Interviewer: What surface does this nanobody cover on its target, the chemotaxis protein CheW from Sphaerotilaceae?

The target sequence: MRQMLRLAAAGESLLVPIEAVHEILEVGALTVIPRSPALLRGVMNLRGAVVPVIDLAARFGMAPTQIERRSAIVVVGLEGDAERERLTAGMLVDSVFEVLEVRADQLEPVPTLGVRIPAGLVLGMVNLPGGYSAVLNLEQILHPEQLCELIGAAQAD

The starting nanobody: QVQLVESGGGLVQAGGSLRLSCVVSGSVSNILGMGWYRQAPGKQRELVAAIYFGGRTKYVDSVKGRFTISKDNAKKTVYLQMNSLKPEDTADYFCNLISVDNGVLNVWGQGTQVTVSS

Computed backbone of the complex, before any changes:
């Protein structure tokens, strides 16, 4: 049994483990960073700390999120291999819904057809009332090597 | 501001070893990765080795098994241990840091020359 936050991005129903979620914010002003990858939508100030905001739709290779009243920033964290090594980021999403419980036997493999999200960014699928939802692989969403490569390429020009 | 200071370069005979150091000075957070690049005369700068958030490392094929990148978070220092050096390793070696802080930081050091004689 795991608690999952259900959210939407790029027309997809998605799940993230609640223990990775630090907070959920309304979309405020974002500071746009010149010469940055498209998936880096900007930065925000969260209680004195600067937090990068990743556009989840753009991370999937889809059209960037159009910010509307339901849009949200889901603040997530990853722990590194060393004590106190942490990476904090916001995920810009279309909307946030409920927290629900998912049993281990509800998790199915990612199918080869019918899924628009790159398979490496998804851990599996869960059949819920109203359809399937994809469980996100946050470590791949916020993959440090891939982000470094994208940032380096964008800054080279 | 954030600066990178390299040291440890010099002249060494083929088959020898050198250890490069890169010290990070200034305040920086959310480091995604650090690495070593090299540039030989008339060539473009190329990645030699990188160490990323979470500890994963990457090496260019020509140095695998000979070079080792490591970090010391307490000293804010990244090292490149270079063993079994070859004349082809002769280049300026540059330290690089990428972070997302008050914007994107892509910081380069001034470089340290490594010359491997045959």
């Amino acid at each position: 049994m795991r608690q999952m936050l259900r959210l939407a991005a790029a027309g997809e129903s998605l799940l993230v483990p609640i223990e990775a979620v630090h907070e959920i914010l309304e979309v405020g002003a974002l500071t746009v960073i010149p010469r940055s990858p498209a998936l880096l939508r900007g930065v925000m100030n969260l209680r004195g700390a600067v937090v990068p905001v990743i556009d989840l739709a753009a991370r999937f290779g889809m059209a960037p999120t159009q910010i509307e009243r339901r849009s949200a920033i889901v603040v997530v964290g990853l722990e590194g291999d060393a004590e106190r090594e942490r990476l904090t980021a916001g995920m810009l999403v279309d909307s946030v819904f409920e927290v629900l419980e998912v049993r281990a036997d509800q998790l199915e493999p990612v199918p080869t057809l019918g899924v628009r999200i790159p398979a490496g960014l998804v851990l599996g699928m869960v059949n819920l009332p109203g359809g399937y939802s994809a469980v996100l692989n946050l470590e791949q969403i916020l993959h440090p090597e891939q982000l470094c490569e994208l940032i380096g390429a964008a800054q080279a020009d | 501001q954030v600066q990178l200071v390299e040291s440890g370069g010099g002249l060494v005979q083929a088959g020898g070893s050198l250890r490069l150091s890169c010290v990070v000075s200034g305040s920086v957070s959310n480091i995604l990765g650090m690495g070593w690049y090299r540039q030989a005369p008339g060539k473009q700068r190329e990645l030699v080795a990188a160490i990323y958030f979470g500890g994963r490392t990457k090496y260019v094929d020509s140095v695998k098994g000979r070079f080792t990148i490591s970090k010391d978070n307490a000293k804010k220092t990244v090292y490149l241990q270079m063993n079994s050096l070859k004349p082809e390793d002769t280049a300026d070696y540059f330290c690089n840091l990428i972070s997302v802080d008050n914007g994107v930081l892509n910081v380069w050091g001034q470089g340290t020359q490594v010359t491997v004689s045959s």

Designer: A largely hydrophobic patch with acidic edges. Numbering each chain sequentially, the binder's Tyr52 and Ile98 rest on the target helix around Cys148, while its Phe53 lies between target Leu78, Leu87 and Pro144. Binder Arg56, Lys58 and Lys71 form salt bridges with glutamates. Every structure and outcome here is predicted, not measured.

Interviewer: In the first round, does mutating binder isoleucine 98 to histidine gain or lose predicted affinity?

Designer: It loses a great deal. Ile98, in CDR3, touches target Cys148 and Ile151. The variant cannot be placed reliably, though a rigid, polar ring may suit that spot poorly.

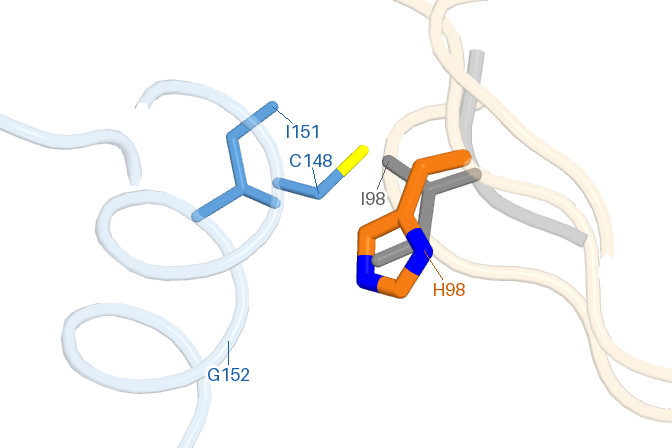
Isoleucine 98 to histidine near Cys148 and Ile151, with the old side chain gray, the new orange and target residues blue. Dashes in these pictures mark polar contacts in a single prediction; the text follows the consensus of the predictions, so the two can differ.

Interviewer: Is valine 100 to leucine predicted to bind more tightly?

Designer: Yes, far more tightly, and it becomes the running best. This CDR3 residue keeps target Pro52 and reaches Leu40, probably filling hydrophobic space better. Binder Asn30 and Asn102 gain contacts, while Val104 loses its own.

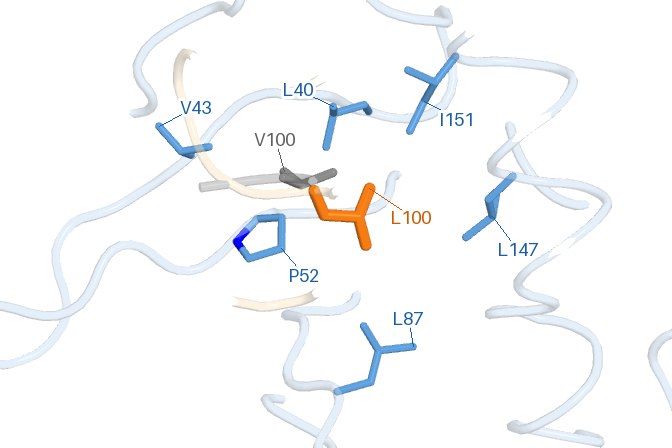
Valine 100 to leucine, with target Leu40 and Pro52.

Interviewer: Is phenylalanine 53 to tryptophan a predicted improvement on that?

Designer: No, a step backward. The larger CDR2 ring keeps target Leu78, Glu85, Leu87 and Pro144 but loses Glu79, Gly80 and Arg86, suggesting a poorer fit.

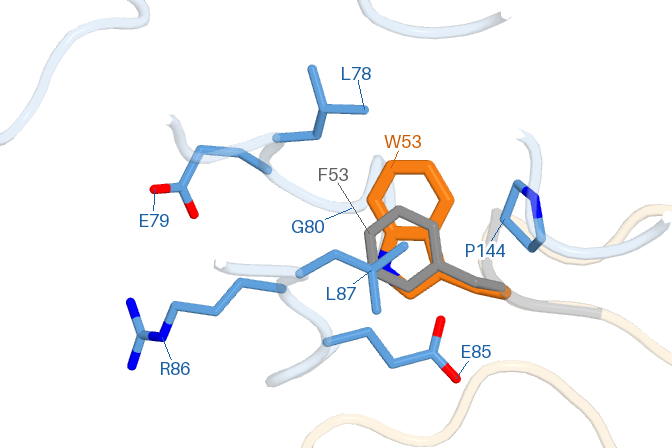
Phenylalanine 53 to tryptophan, with target Leu78, Leu87 and Pro144.

Interviewer: Does serine 99 to alanine retain, exceed or fall short of the running best's modelled binding?

Designer: It falls short. Ser99 only grazes target Ile151, and alanine makes no lasting contact. Binder Asn102 and Leu105 lose contacts too, so the hydroxyl may help shape CDR3.

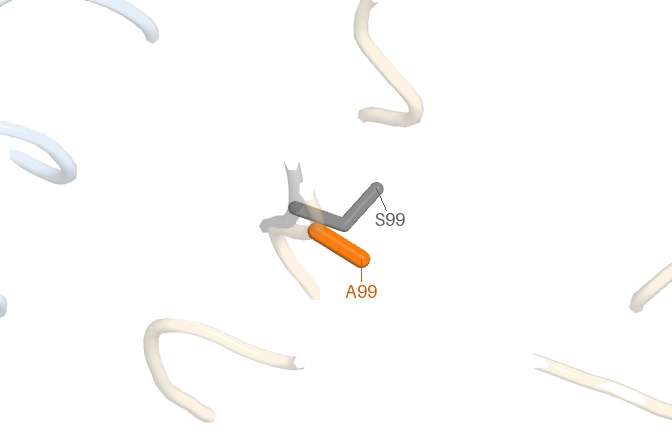
Serine 99 to alanine, with no target residue close enough to draw.

Interviewer: Is phenylalanine 53 to tyrosine likely to hurt the interaction?

Designer: Yes, it is predicted to. Tyrosine keeps most of the packing and hydrogen-bonds to the target backbone at Leu78, Gly80 and Leu87. Those bonds may not repay the cost of burying a hydroxyl, and binder Asn102 loses target Val43.

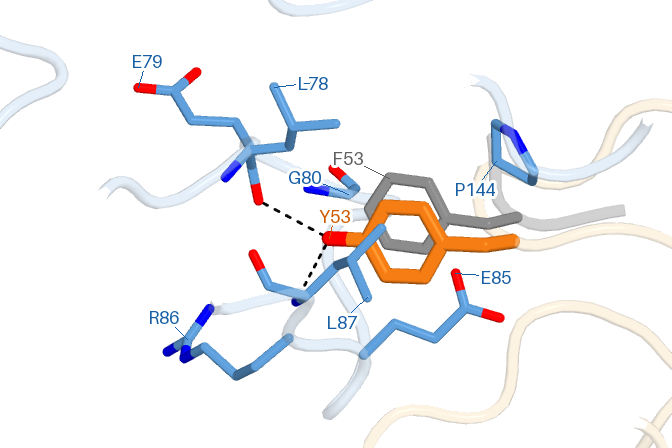
Phenylalanine 53 to tyrosine, with target Leu78, Gly80 and Leu87.

Interviewer: Does aspartate 101 to tryptophan sacrifice predicted binding strength?

Designer: Yes, severely. Asp101, in CDR3, just brushes target Val50. The variant has no dependable binding arrangement, so the contacts offer no explanation.

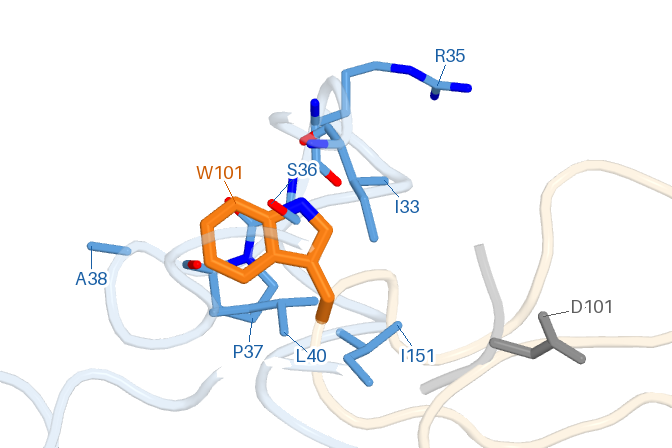
Aspartate 101 to tryptophan, laid onto the earlier design's pose, near target Ile33, Arg35 and Leu40.

Interviewer: Does tyrosine 52 to arginine gain or lose computed affinity?

Designer: It loses heavily. The CDR2 ring lies against target Pro144, Glu145 and Cys148. Arginine keeps Cys148 and forms a salt bridge with Glu145, but gives up Pro144. Charge pairing apparently cannot replace the ring's broad contact.

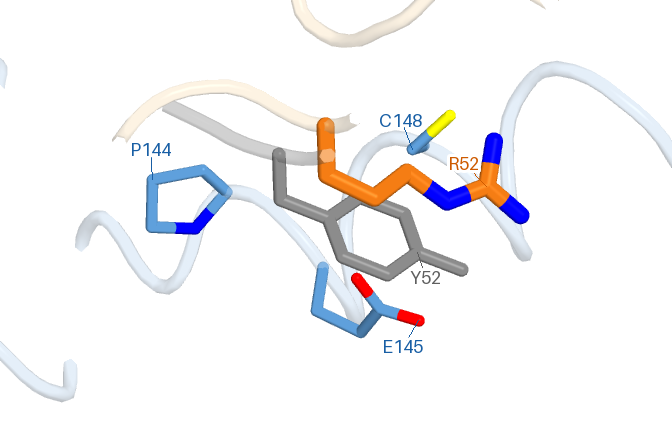
Tyrosine 52 to arginine, with target Pro144, Glu145 and Cys148.

Interviewer: Is phenylalanine 53 to isoleucine expected to bind more tightly?

Designer: No, far less tightly. Only target Glu85 and Pro144 remain in touch with it, and binder Asn30 loses Leu87 and Thr88. Isoleucine is hydrophobic but probably too short to span this site.

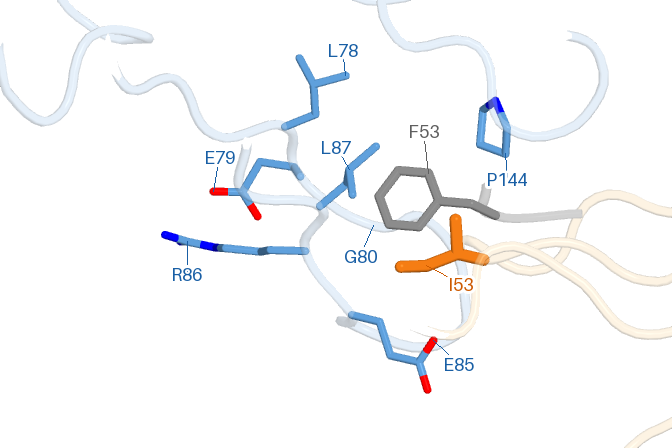
Phenylalanine 53 to isoleucine, with target Glu85, Leu87 and Pro144.

Interviewer: Is asparagine 30 to threonine a predicted improvement?

Designer: No, a setback. Asn30, in CDR1, rests on target Leu87 and hydrogen-bonds to the Thr88 backbone. Threonine only skims Arg86 and Leu87, seemingly unable to reach that bond. Binder Asn102 and Leu105 also lose contacts.

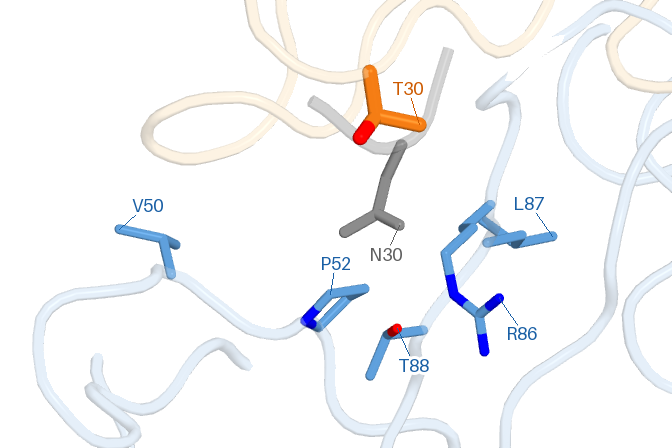
Asparagine 30 to threonine, with target Arg86, Leu87 and Thr88.

Interviewer: How does isoleucine 98 to lysine compare in modelled binding?

Designer: It exceeds the running best and takes its place, keeping Leu100. Lysine touches the same target Cys148 and Ile151, so the contacts don't explain the gain. Its flexible chain may pack where histidine's ring cannot, with its charge suiting the acidic surroundings, but no new salt bridge appears.

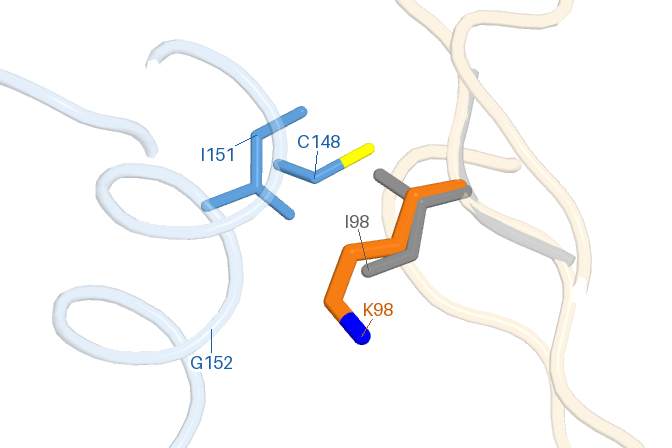
Isoleucine 98 to lysine, with target Cys148 and Ile151.

Interviewer: With Lys98 in place, is tyrosine 52 to arginine likely to hurt?

Designer: Yes, predicted binding weakens. This time arginine touches only target Cys148, with no salt bridge. The lost ring is again the likely cause.

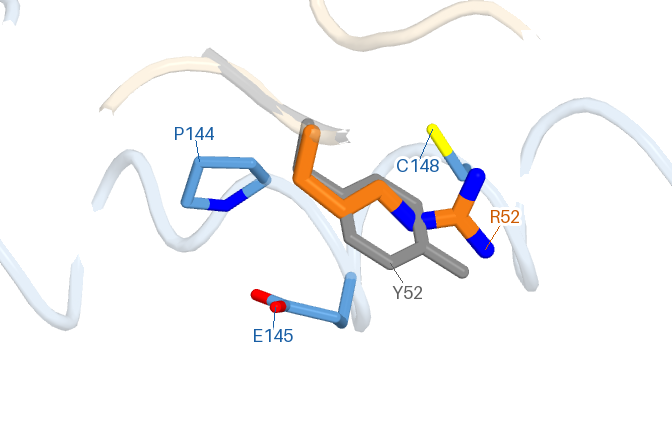
Tyrosine 52 to arginine, beside target Pro144, Glu145 and Cys148.

Interviewer: Does tyrosine 52 to glutamine sacrifice computed strength?

Designer: Yes, a great deal. Glutamine keeps only target Glu145. Binder Leu32 picks up Pro144, but that apparently cannot make up for a flat ring against the helix.

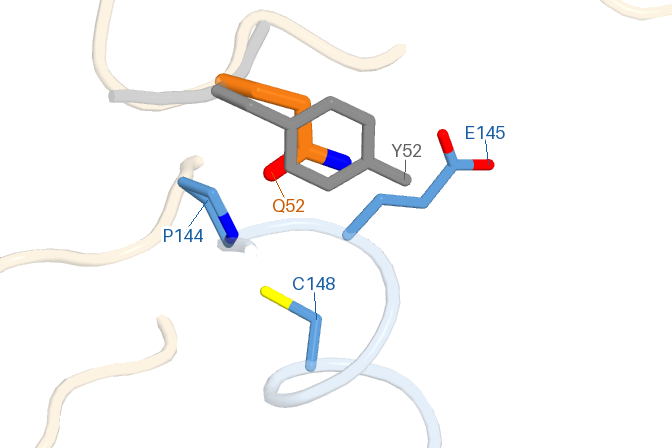
Tyrosine 52 to glutamine, with target Pro144, Glu145 and Cys148.

Interviewer: Does asparagine 30 to tyrosine gain or lose predicted affinity?

Designer: It loses sharply. Tyrosine touches target Pro52, Leu87 and Thr88, much as asparagine does, but lacks the backbone hydrogen bond. Threonine lacks it too, which suggests that the bond matters.

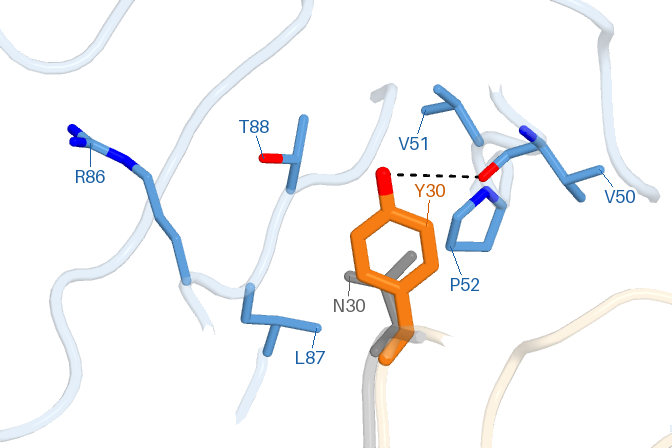
Asparagine 30 to tyrosine, with target Pro52, Leu87 and Thr88.

Interviewer: Is glycine 55 to phenylalanine modelled to bind more tightly?

Designer: No, much less tightly. Gly55, in CDR2, makes glancing contact with target Asp81, and the variant's position is uncertain. The loop may need glycine's backbone freedom, or have no room for a ring.

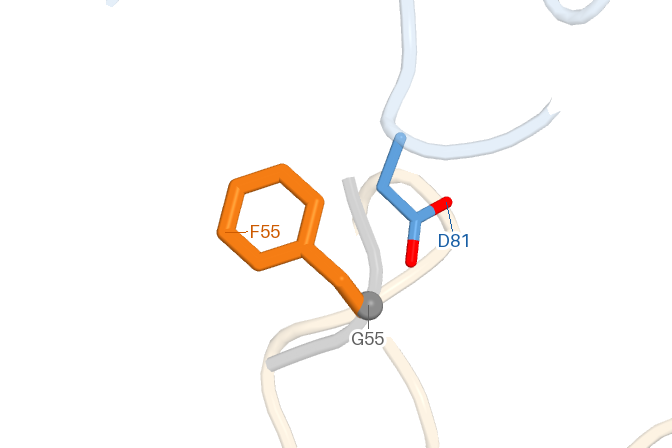
Glycine 55 to phenylalanine, laid onto the earlier design's pose, near target Asp81.

Interviewer: Is leucine 100 to phenylalanine a predicted improvement?

Designer: No, a large step backward. In the running best, leucine rests on target Pro52. The ring adds Leu40, Leu147 and Ile151, yet binder Asn102 loses Val43. Valine seems too small here, and phenylalanine too bulky.

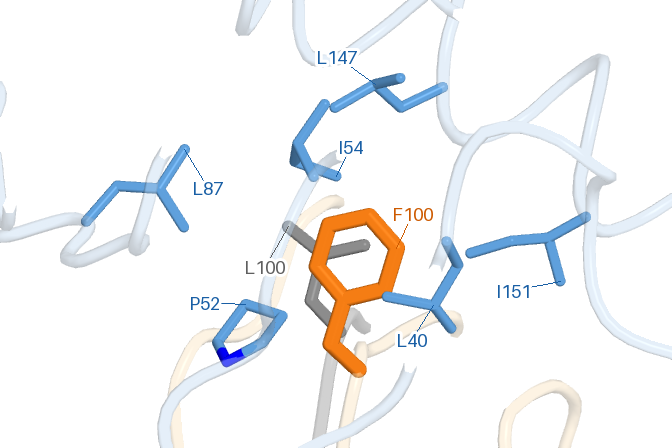
Leucine 100 to phenylalanine, with target Leu40, Pro52, Leu147 and Ile151.

Interviewer: Does glycine 33 to lysine retain the running best's computed binding?

Designer: It falls short. This CDR1 position goes from grazing target Cys148 to pressing against it, and other contacts are added. They don't explain the loss, though a charged chain may be costly in this space.

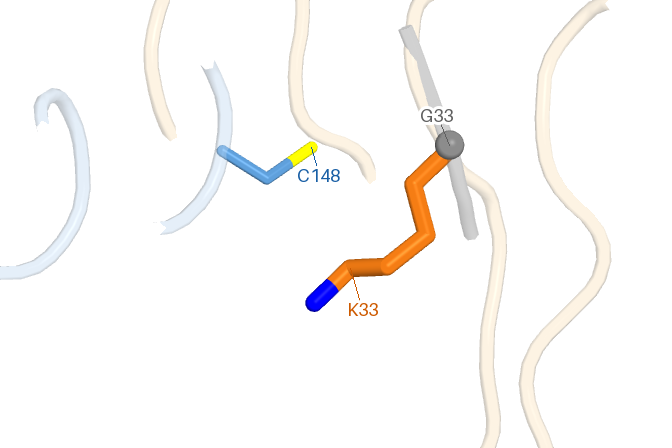
Glycine 33 to lysine, with target Cys148.

Interviewer: Is aspartate 101 to isoleucine likely to hurt?

Designer: Yes, in the prediction, despite firmer contact with target Val50 and new contact with Pro52. Since tryptophan also loses, the loop may prefer a small polar residue here.

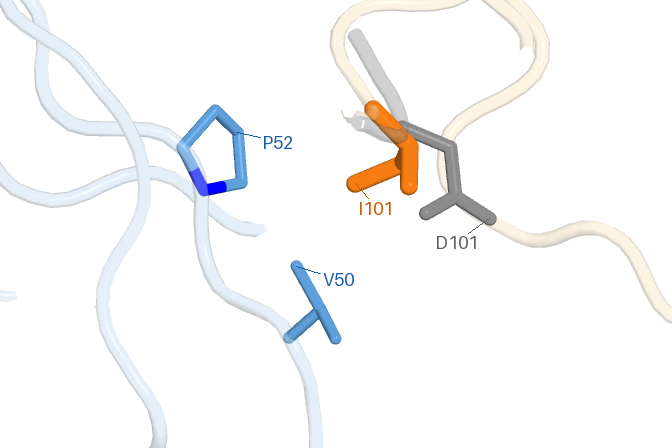
Aspartate 101 to isoleucine, with target Val50 and Pro52.

Interviewer: Does leucine 105 to methionine sacrifice predicted strength?

Designer: No, strength is roughly preserved, and the running best stays. This CDR3 residue keeps target Ile33, Ser36 and Leu40 and adds Ile151, while binder Asn106 loses Gln155. Either hydrophobic chain seems to fit.

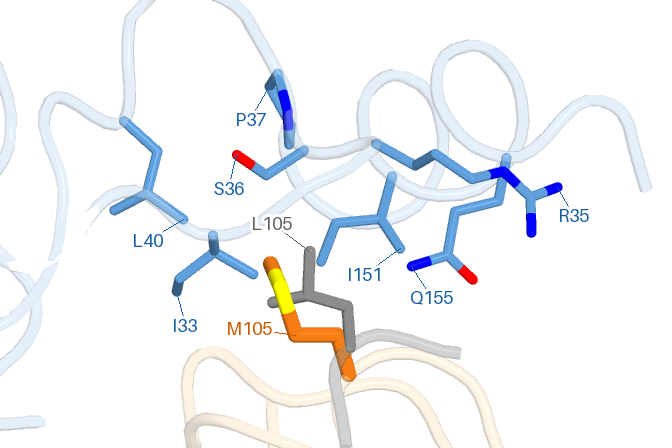
Leucine 105 to methionine, with target Ile33, Ser36, Leu40 and Ile151.

Interviewer: Which design comes out best overall?

Designer: The one carrying valine 100 to leucine and isoleucine 98 to lysine. It is predicted to bind far better than the start, with a confidently modelled interface.

Its sequence: QVQLVESGGGLVQAGGSLRLSCVVSGSVSNILGMGWYRQAPGKQRELVAAIYFGGRTKYVDSVKGRFTISKDNAKKTVYLQMNSLKPEDTADYFCNLKSLDNGVLNVWGQGTQVTVSS

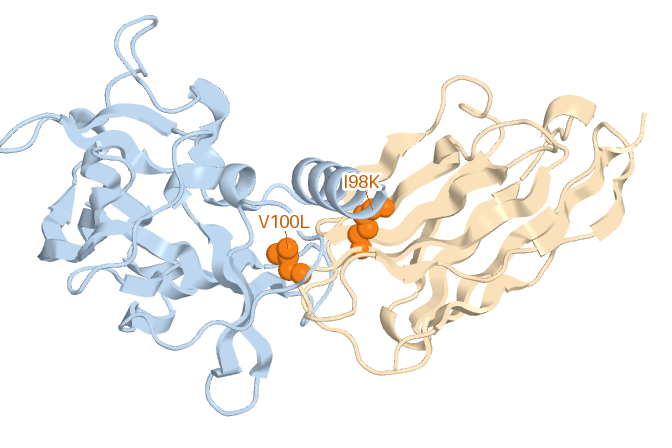
The final complex, with the target pale blue, the binder pale orange and the changed side chains as orange spheres.

Interviewer: What does this target want from a binder?

Designer: The predictions favor closely fitted side chains. Binder Phe53 spans target Leu78, Leu87 and Pro144, Tyr52 covers the helix, and Asn30 bonds to the Thr88 backbone. In CDR3, they favor leucine at 100 against target Pro52, lysine at 98 along Cys148 and Ile151, and leucine or methionine at 105. Binder Leu32 adds hydrophobic contact, and Arg56, Lys58 and Lys71 pair with the acidic edges, though no round tests them.

The predictions argue against replacing either CDR2 ring, putting histidine at 98 or phenylalanine at 100, enlarging binder Gly33 or Gly55, or making Ser99 or Asp101 hydrophobic. Extra contacts alone are a poor guide, since several variants add them and still lose predicted affinity.